Engineer: The target is the Ni,Fe-hydrogenase maturation factor from Verrucomicrobiota.

Target sequence: MNAPAAELAPASAAPAKKVLVLGLGNDILGDDAVGLNIAREIRKRLSASDPMEVRETCEMGLSLLDDIVGFEELVLLDAVQTGRAPPGFVHEFEGAELRVLPSGSPHFLGVGEVLALGRRLGLSVPQRVKIFAVEVQDPFTVTTSMTAPLRQAFPAIVEHIWCATRQLL

Starting minibinder: MSESRRLIYRFMKALENKDEEKAFEVAKKMSEEELEEGVYLFFEYIENKSDEAAVEFLKEVLERLR

Backbone model:
Amino acid sequence: MNAPAAELAPASAAPAKKVLVLGLGNDILGDDAVGLNIAREIRKRLSASDPMEVRETCEMGLSLLDDIVGFEELVLLDAVQTGRAPPGFVHEFEGAELRVLPSGSPHFLGVGEVLALGRRLGLSVPQRVKIFAVEVQDPFTVTTSMTAPLRQAFPAIVEHIWCATRQLL
Amino acid sequence: MSESRRLIYRFMKALENKDEEKAFEVAKKMSEEELEEGVYLFFEYIENKSDEAAVEFLKEVLERLR
Repeated sequence: MNAPAAELAPASAAPAKKVLVLGLGNDILGDDAVGLNIAREIRKRLSASDPMEVRETCEMGLSLLDDIVGFEELVLLDAVQTGRAPPGFVHEFEGAELRVLPSGSPHFLGVGEVLALGRRLGLSVPQRVKIFAVEVQDPFTVTTSMTAPLRQAFPAIVEHIWCATRQLL
Repeated sequence: MSESRRLIYRFMKALENKDEEKAFEVAKKMSEEELEEGVYLFFEYIENKSDEAAVEFLKEVLERLR
């Protein structure tokens, strides 16, 4: 059981927090960890003075409100398997757009509904959402290692997303 | 956030997680008005998700509360 204070962040202003970078995924499902791994690399690059925070979660749905309340902007990092791009390609979406399918469902499905609920509850939710969904090869095999094509592309993915998130500052 | 809104949020999270005992525990602390609002908001939230299991679960919780 999570501590009561951890279930819901205070609605009151944390005045210096502008951007949340939230990595989504599962560390034991191969390439499905890519969003988590990118978040970890971005965290290493942050200075204490940056108005940006990095978090990771494997939980979706309403629990996202516990992470996102109090931030002005939200950046979601996730895996996607569209079959239309090589592993490592970075798809970018604005707002609460929910899906790029033909296969593999991204963890950010339903984020628009979560944001709408947060607003209905009077919570201070992000006004802008940017989504980086990385094309992956295998997000299904139980393993802690990303596939070789994704690992090879990973440094370029991190640079791309780091540069893009710095421009939000 | 008010205690009322916090109860509604906790109720909705319990419903989404299909945690019957938690949903009932939270619902017992809610006023009739809070419960009505929480139910309305939850239906609105799941409407676009086509989650029939969540609808049936909510109906079961509400019946237990009567």

Analyst: Nothing here is measured: both the structures and the effects on binding are computed predictions.

Engineer: The first variant changes the binder's first helix, R to I at position 6 and M to Y at position 12. R6 has no lasting target contact, while M12 rests against target L62 and L117. Would the pair help or hurt?

Analyst: Hurt, and badly: the prediction no longer settles on a binding position. Tyrosine may be too bulky beside those leucines, but either replacement could be responsible.

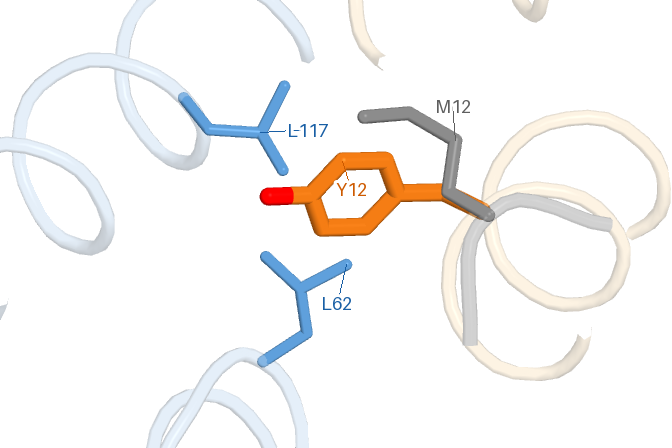
M to Y at position 12, overlaid on the earlier design's pose, with the old side chain gray, the new one orange and target L62 and L117 blue. These views use one predicted model apiece and draw its polar contacts as dashes; only those that persist from model to model count as bonds in the text.

Engineer: Take S to A at position 4, where the serine makes no steady contact. Does the variant gain or lose affinity?

Analyst: Neither; predicted affinity is about unchanged. Alanine doesn't engage the target either. Binder R5 picks up a hydrogen bond to the backbone of target R120, but the starting design remains the incumbent.

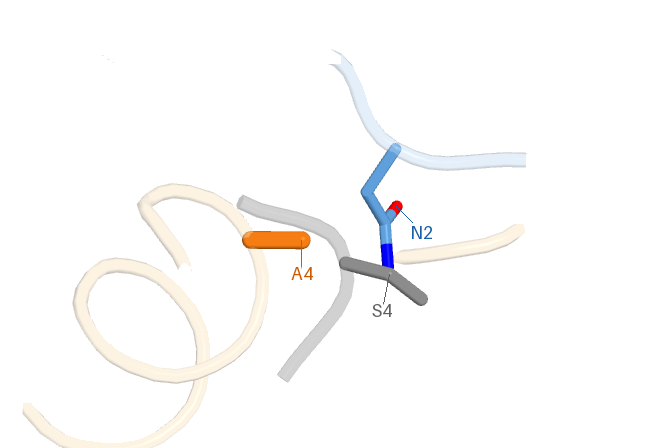
S to A at position 4, with target N2.

Engineer: Binder Y45, in the third helix, lies against target L62 and E113. True or false: Y to M at position 45 would boost affinity.

Analyst: False; predicted affinity falls steeply, and no reliable complex emerges. A flexible methionine probably cannot supply the broad, flat surface of the ring.

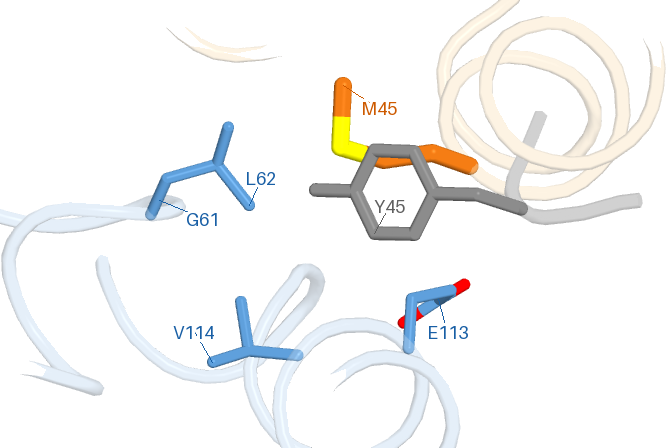
Y to M at position 45, with target G61, L62, E113 and V114.

Engineer: Binder Y9 touches target L65, D66 and L121, and hydrogen-bonds to D66 and the backbone of L62 and D66. Would you keep or drop Y to Q at position 9?

Analyst: Drop it; predicted binding suffers greatly, and the binder's placement becomes uncertain. Glutamine can form hydrogen bonds, but is probably too polar to sit among these leucines.

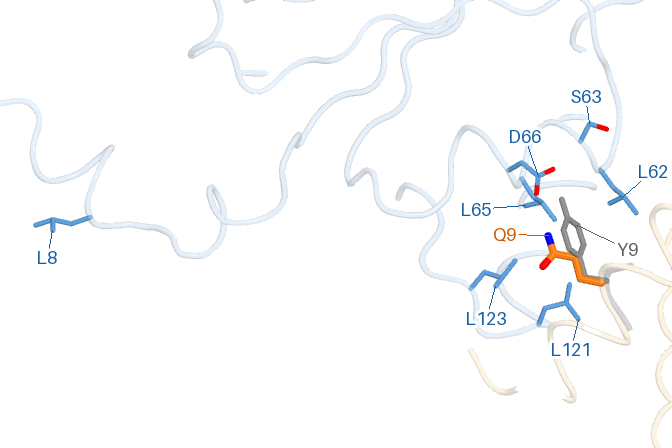
Y to Q at position 9, with nearby target residues including L62, L65, D66 and L121.

Engineer: Binder E16 sits against target G61 and L62 and hydrogen-bonds to the L62 backbone. Would E to G at position 16 compromise the hold?

Analyst: Yes, severely; the model finds no convincing arrangement. Glutamate seems suited to accepting a backbone hydrogen bond where the target's loop enters a helix. Glycine has no side chain to do that, and may also loosen the binder's helix.

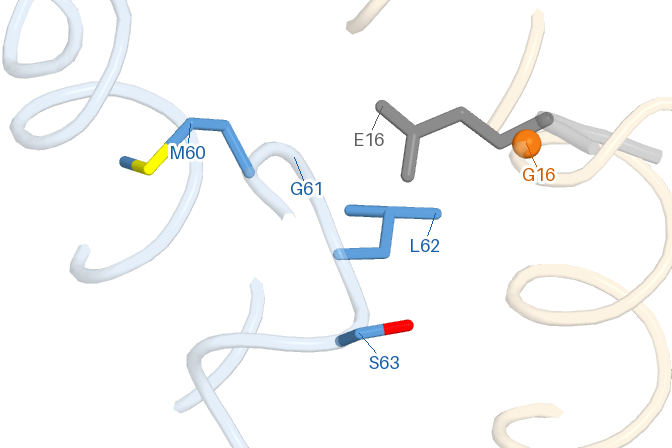
E to G at position 16, with target M60, G61, L62 and S63.

Engineer: Binder I8, in the first helix, leans on target L121. Would I to Q at position 8 help or hurt?

Analyst: Help, by a large predicted margin, so this becomes the incumbent. Q8 has no steady contact itself. Binder M12 trades target L62 for L121, while binder Y45 gains L117 and K49 gains E113. Removing the branched isoleucine may let these residues settle better.

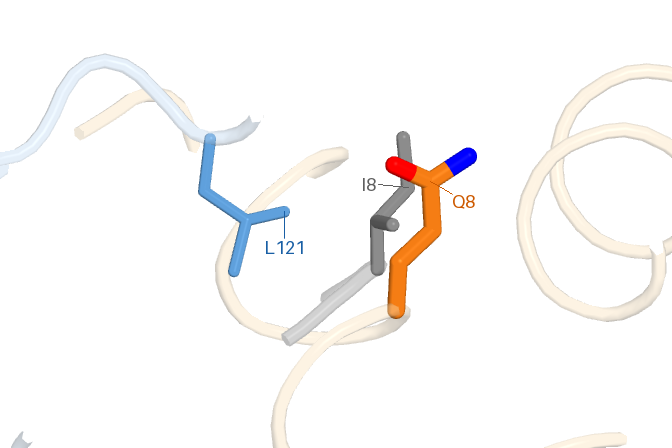
I to Q at position 8, with target L121.

Engineer: Now E to Q at position 16 with Y to W at position 40. E16 holds the target's G61 and L62, and Y40 only grazes target R120. Does affinity rise or fall?

Analyst: It is predicted to fall sharply, with no dependable binding position. Neutral glutamine may accept the backbone hydrogen bond less well, though the bulkier tryptophan could equally be at fault.

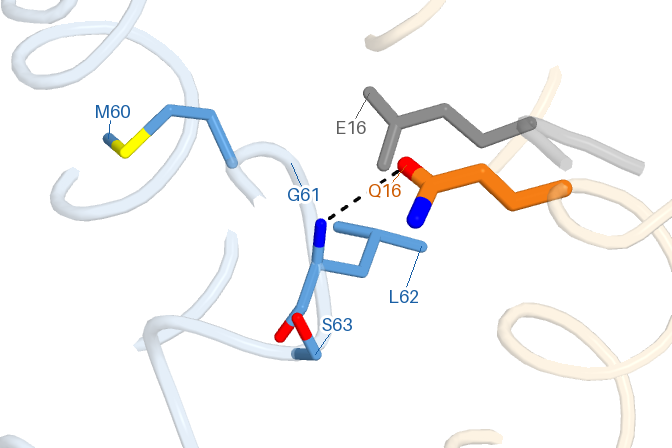
E to Q at position 16, with target M60, G61, L62 and S63.

Engineer: Binder Y9 now touches target L62, L65, D66 and L121 and retains its hydrogen bonds, while N48 brushes target E113. True or false: Y to W at position 9 with N to S at position 48 would boost affinity.

Analyst: False; modelled affinity goes far down. W9 touches target L65, D66 and L123, but loses L62, L121 and the hydrogen bonds. S48 only skims target R99 and E113. The larger ring may fit poorly, although its effect isn't isolated.

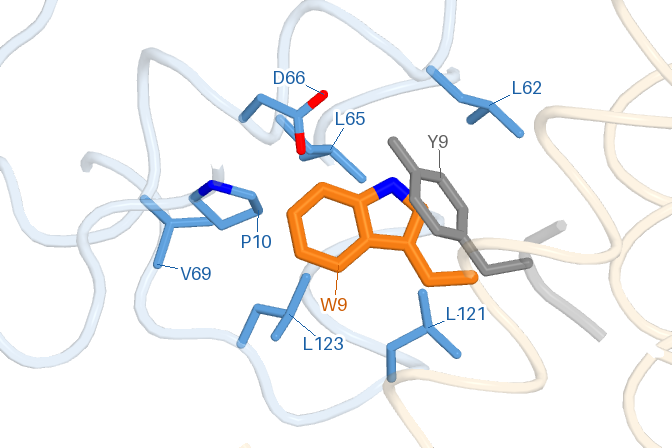
Y to W at position 9, with nearby target residues including L62, L65, D66, L121 and L123.

Engineer: Binder E44, in the third helix, forms a salt bridge with target R120. Keep or drop E to K at position 44?

Analyst: Drop it; predicted binding is plainly weaker. Lysine puts a positive charge near the arginine, probably turning attraction into repulsion.

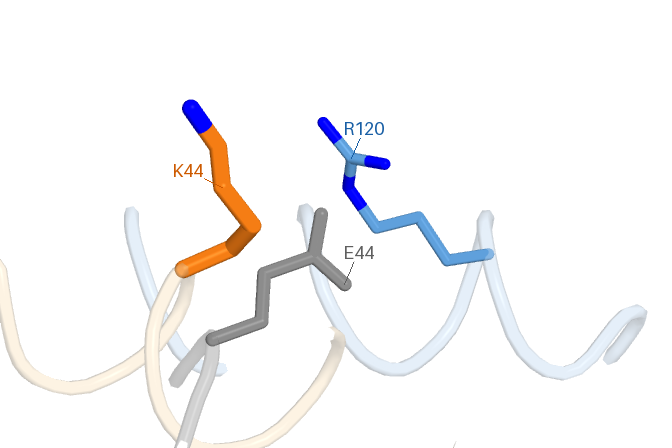
E to K at position 44, with target R120.

Engineer: In the incumbent, Y45 spans target L62, E113, V114 and L117. Would Y to L at position 45 compromise the hold?

Analyst: Yes, heavily; the predicted complex becomes unreliable. As with methionine, being hydrophobic seems insufficient, and leucine is probably too short to cover that patch.

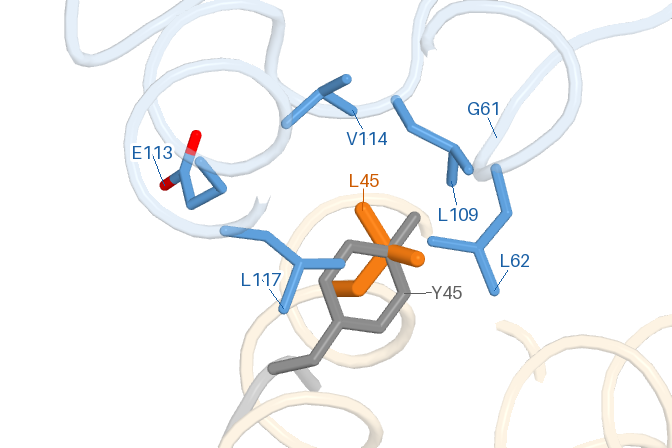
Y to L at position 45, with nearby target residues including L62, E113, V114 and L117.

Engineer: Consider Y to L at position 9 with N to K at position 17. Y9 has its hydrogen bonds and lies against target L62, L65, D66 and L121; N17 has no regular partner. Help or hurt?

Analyst: Help. Predicted binding clearly improves, and both replacements enter the incumbent. L9 rests on target L121, and K17 lightly touches target E59 and S63. Leucine may suit the nonpolar surface and lysine the nearby acid, but the credit can't be divided. The tyrosine's hydrogen bonds are evidently dispensable in this pairing.

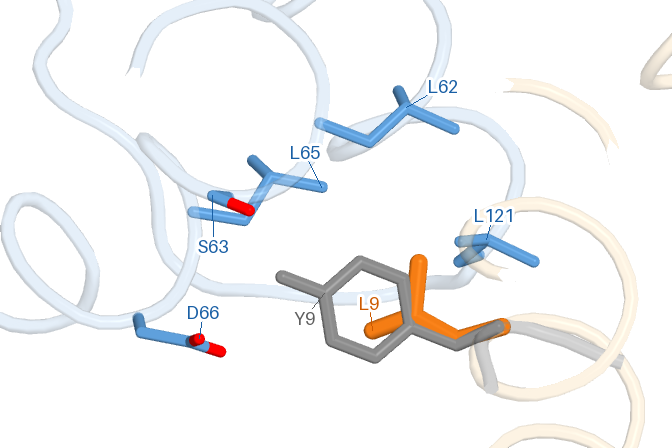
Y to L at position 9, with target L62, S63, L65, D66 and L121.

Engineer: Next is N to G at position 48 with L to V at position 62. N48 grazes target E113, and the binder's own L62, in its fourth helix, has no steady target contact. Is affinity gained or lost?

Analyst: Gained, plainly so in the prediction, and both are carried forward. G48 still only grazes E113, and V62 stays off the target. The contacts don't explain the improvement.

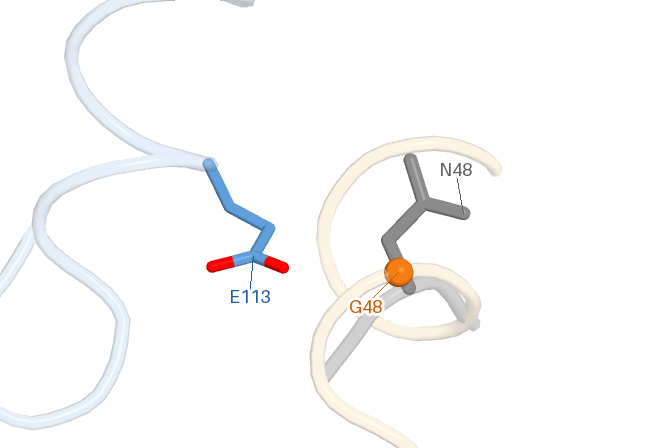
N to G at position 48, with target E113.

Engineer: Binder M12 lies on target L117 and L121, and Y45 covers target L62, E113, V114 and L117. True or false: M to L at position 12 with Y to S at position 45 would boost affinity.

Analyst: False; predicted affinity drops a long way. L12 keeps both leucine contacts, but S45 touches only target L109. The binder shifts, with its E16 and K18 engaging the target's H107 to L109 stretch. Losing the ring is the likelier cause, given the other replacements at 45.

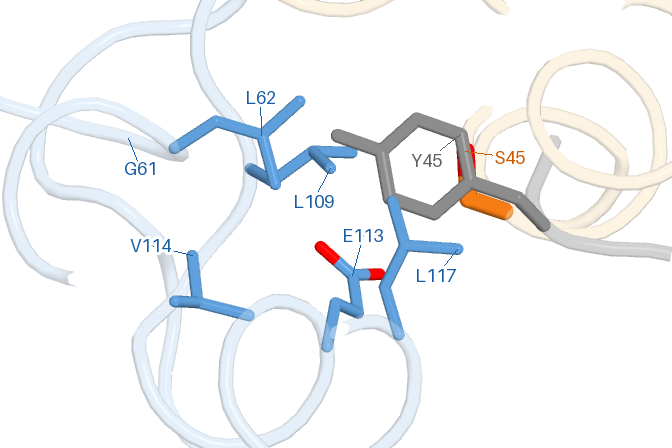
Y to S at position 45, with nearby target residues including L62, L109, E113, V114 and L117.

Engineer: What about M to A at position 12 with K to A at position 49? M12 contacts target L117 and L121, and K49 lies against target G110 and E113. Keep or drop?

Analyst: Drop it; binding is expected to be much weaker. A12 merely brushes target L62, A49 has no stable contact, and binder L9 loses a contact it had with target L65. Both alanines are probably too short to reach the old partners.

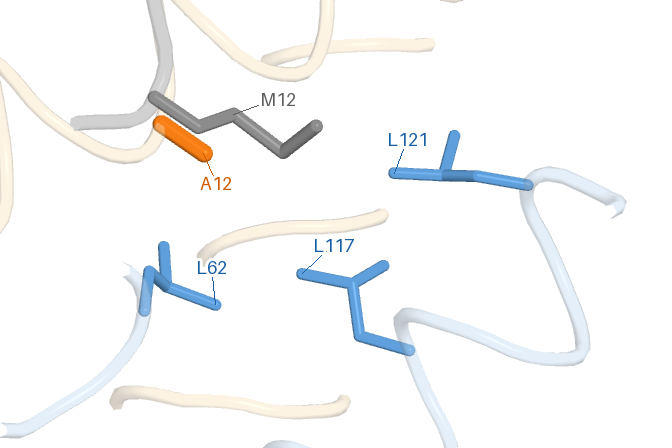
M to A at position 12, with target L62, L117 and L121.

Engineer: The incumbent's Q8 makes only glancing contact with target L121. Would Q to M at position 8 compromise the hold?

Analyst: Unlikely; the predicted hold stays about the same, and Q8 is retained. M8 finds no steady partner. Since nonpolar methionine does as well, the earlier gain probably came from removing isoleucine rather than adding polarity.

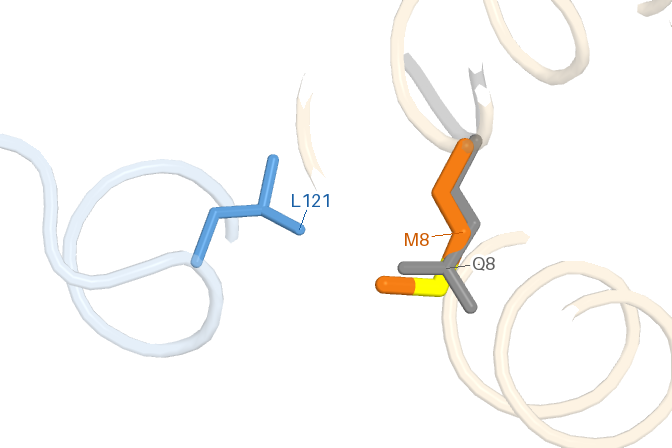
Q to M at position 8, with target L121.

Engineer: Would Y to H at position 45 help or hurt, with the tyrosine resting on target L62, E113, V114 and L117?

Analyst: Hurt, greatly, according to the model. H45 keeps L62 and E113 but misses V114 and L117. Binder L9, L41 and K49 also lose target L121, L117 and G110, respectively. This smaller, more polar ring apparently cannot fill the site.

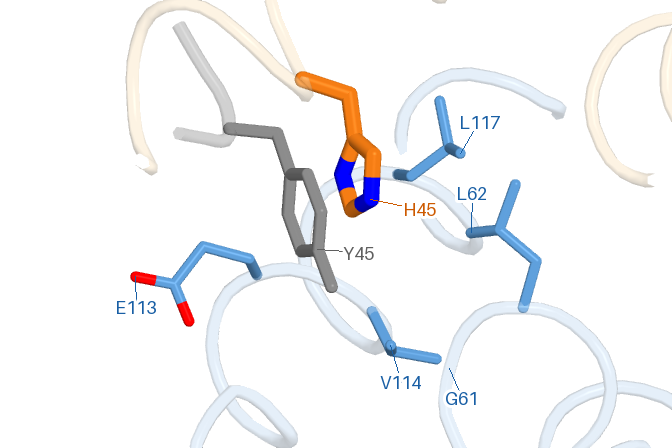
Y to H at position 45, with target G61, L62, E113, V114 and L117.

Engineer: Take E to G at position 16 with K to E at position 17. E16 touches target G61 and L62 and bonds to the L62 backbone, while K17 now forms a salt bridge with target E59. Does affinity rise or fall?

Analyst: It falls steeply in the prediction. Neither new residue holds the target, and binder L9 and K49 lose target L65 and G110. Glycine at 16 was already damaging alone, so the cost of the charge reversal is unclear.

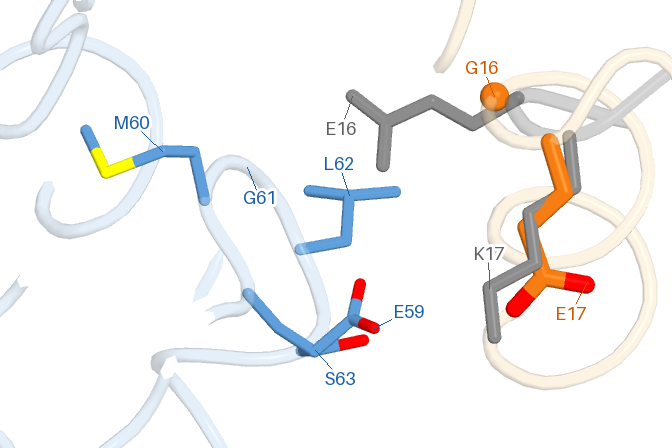
E to G at position 16 and K to E at position 17, with target E59, M60, G61, L62 and S63.

Engineer: Binder M12 sits on target L117 and L121, and E16 has its backbone bond and contacts at target G61 and L62. True or false: M to R at position 12 with E to Y at position 16 would boost affinity.

Analyst: False; predicted affinity goes far down, and no credible complex forms. Arginine would bring charge against leucines, and tyrosine would remove the carboxylate that meets the backbone. Either might be enough.

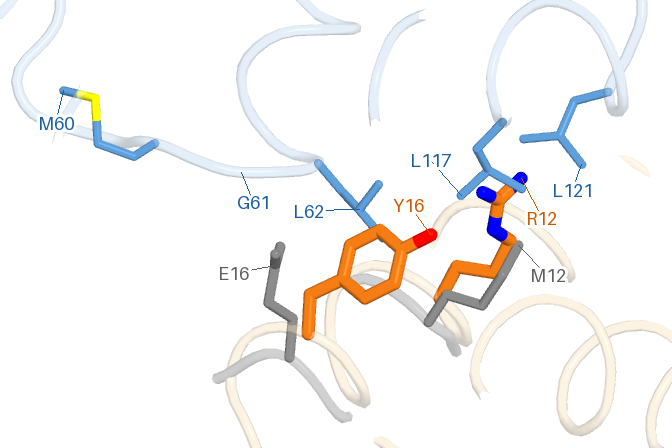
M to R at position 12 and E to Y at position 16, overlaid on the earlier design's pose, with target M60, G61, L62, L117 and L121.

Engineer: Which design is best overall?

Analyst: The incumbent carrying I to Q at position 8, Y to L at 9, N to K at 17, N to G at 48 and L to V at 62. It is predicted to bind far better than the start, with a confidently modelled interface.

Its sequence: MSESRRLQLRFMKALEKKDEEKAFEVAKKMSEEELEEGVYLFFEYIEGKSDEAAVEFLKEVVERLR

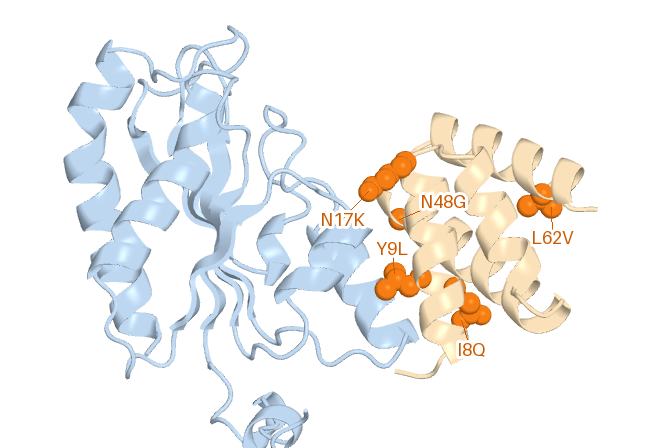
The whole final complex, with the target pale blue, the binder pale orange and the side chains that differ from the start as orange spheres.

Engineer: What does this target want from a binder?

Analyst: The predictions favor nonpolar cover for the target's L62, L65, L117 and L121, supplied by binder L9, M12, L41, F42 and Y45. Position 45 needs tyrosine among the residues tried; methionine, leucine and histidine each cost heavily. Position 9 suits leucine or tyrosine rather than glutamine, and possibly not tryptophan. Methionine is the safest choice at 12, though it was never replaced alone.

Around that patch, they favor glutamate at 16 for the target's L62 backbone and glutamate at 44 for target R120. Binder K13 and K17 pair with target D66 and E59, and K49 lies against G110 and E113, though none was tested singly. Position 8 does well with glutamine or methionine, with no steady contact needed. The predictions argue against isoleucine at 8, glycine at 16, a positive charge at 44 and a smaller side chain at 45.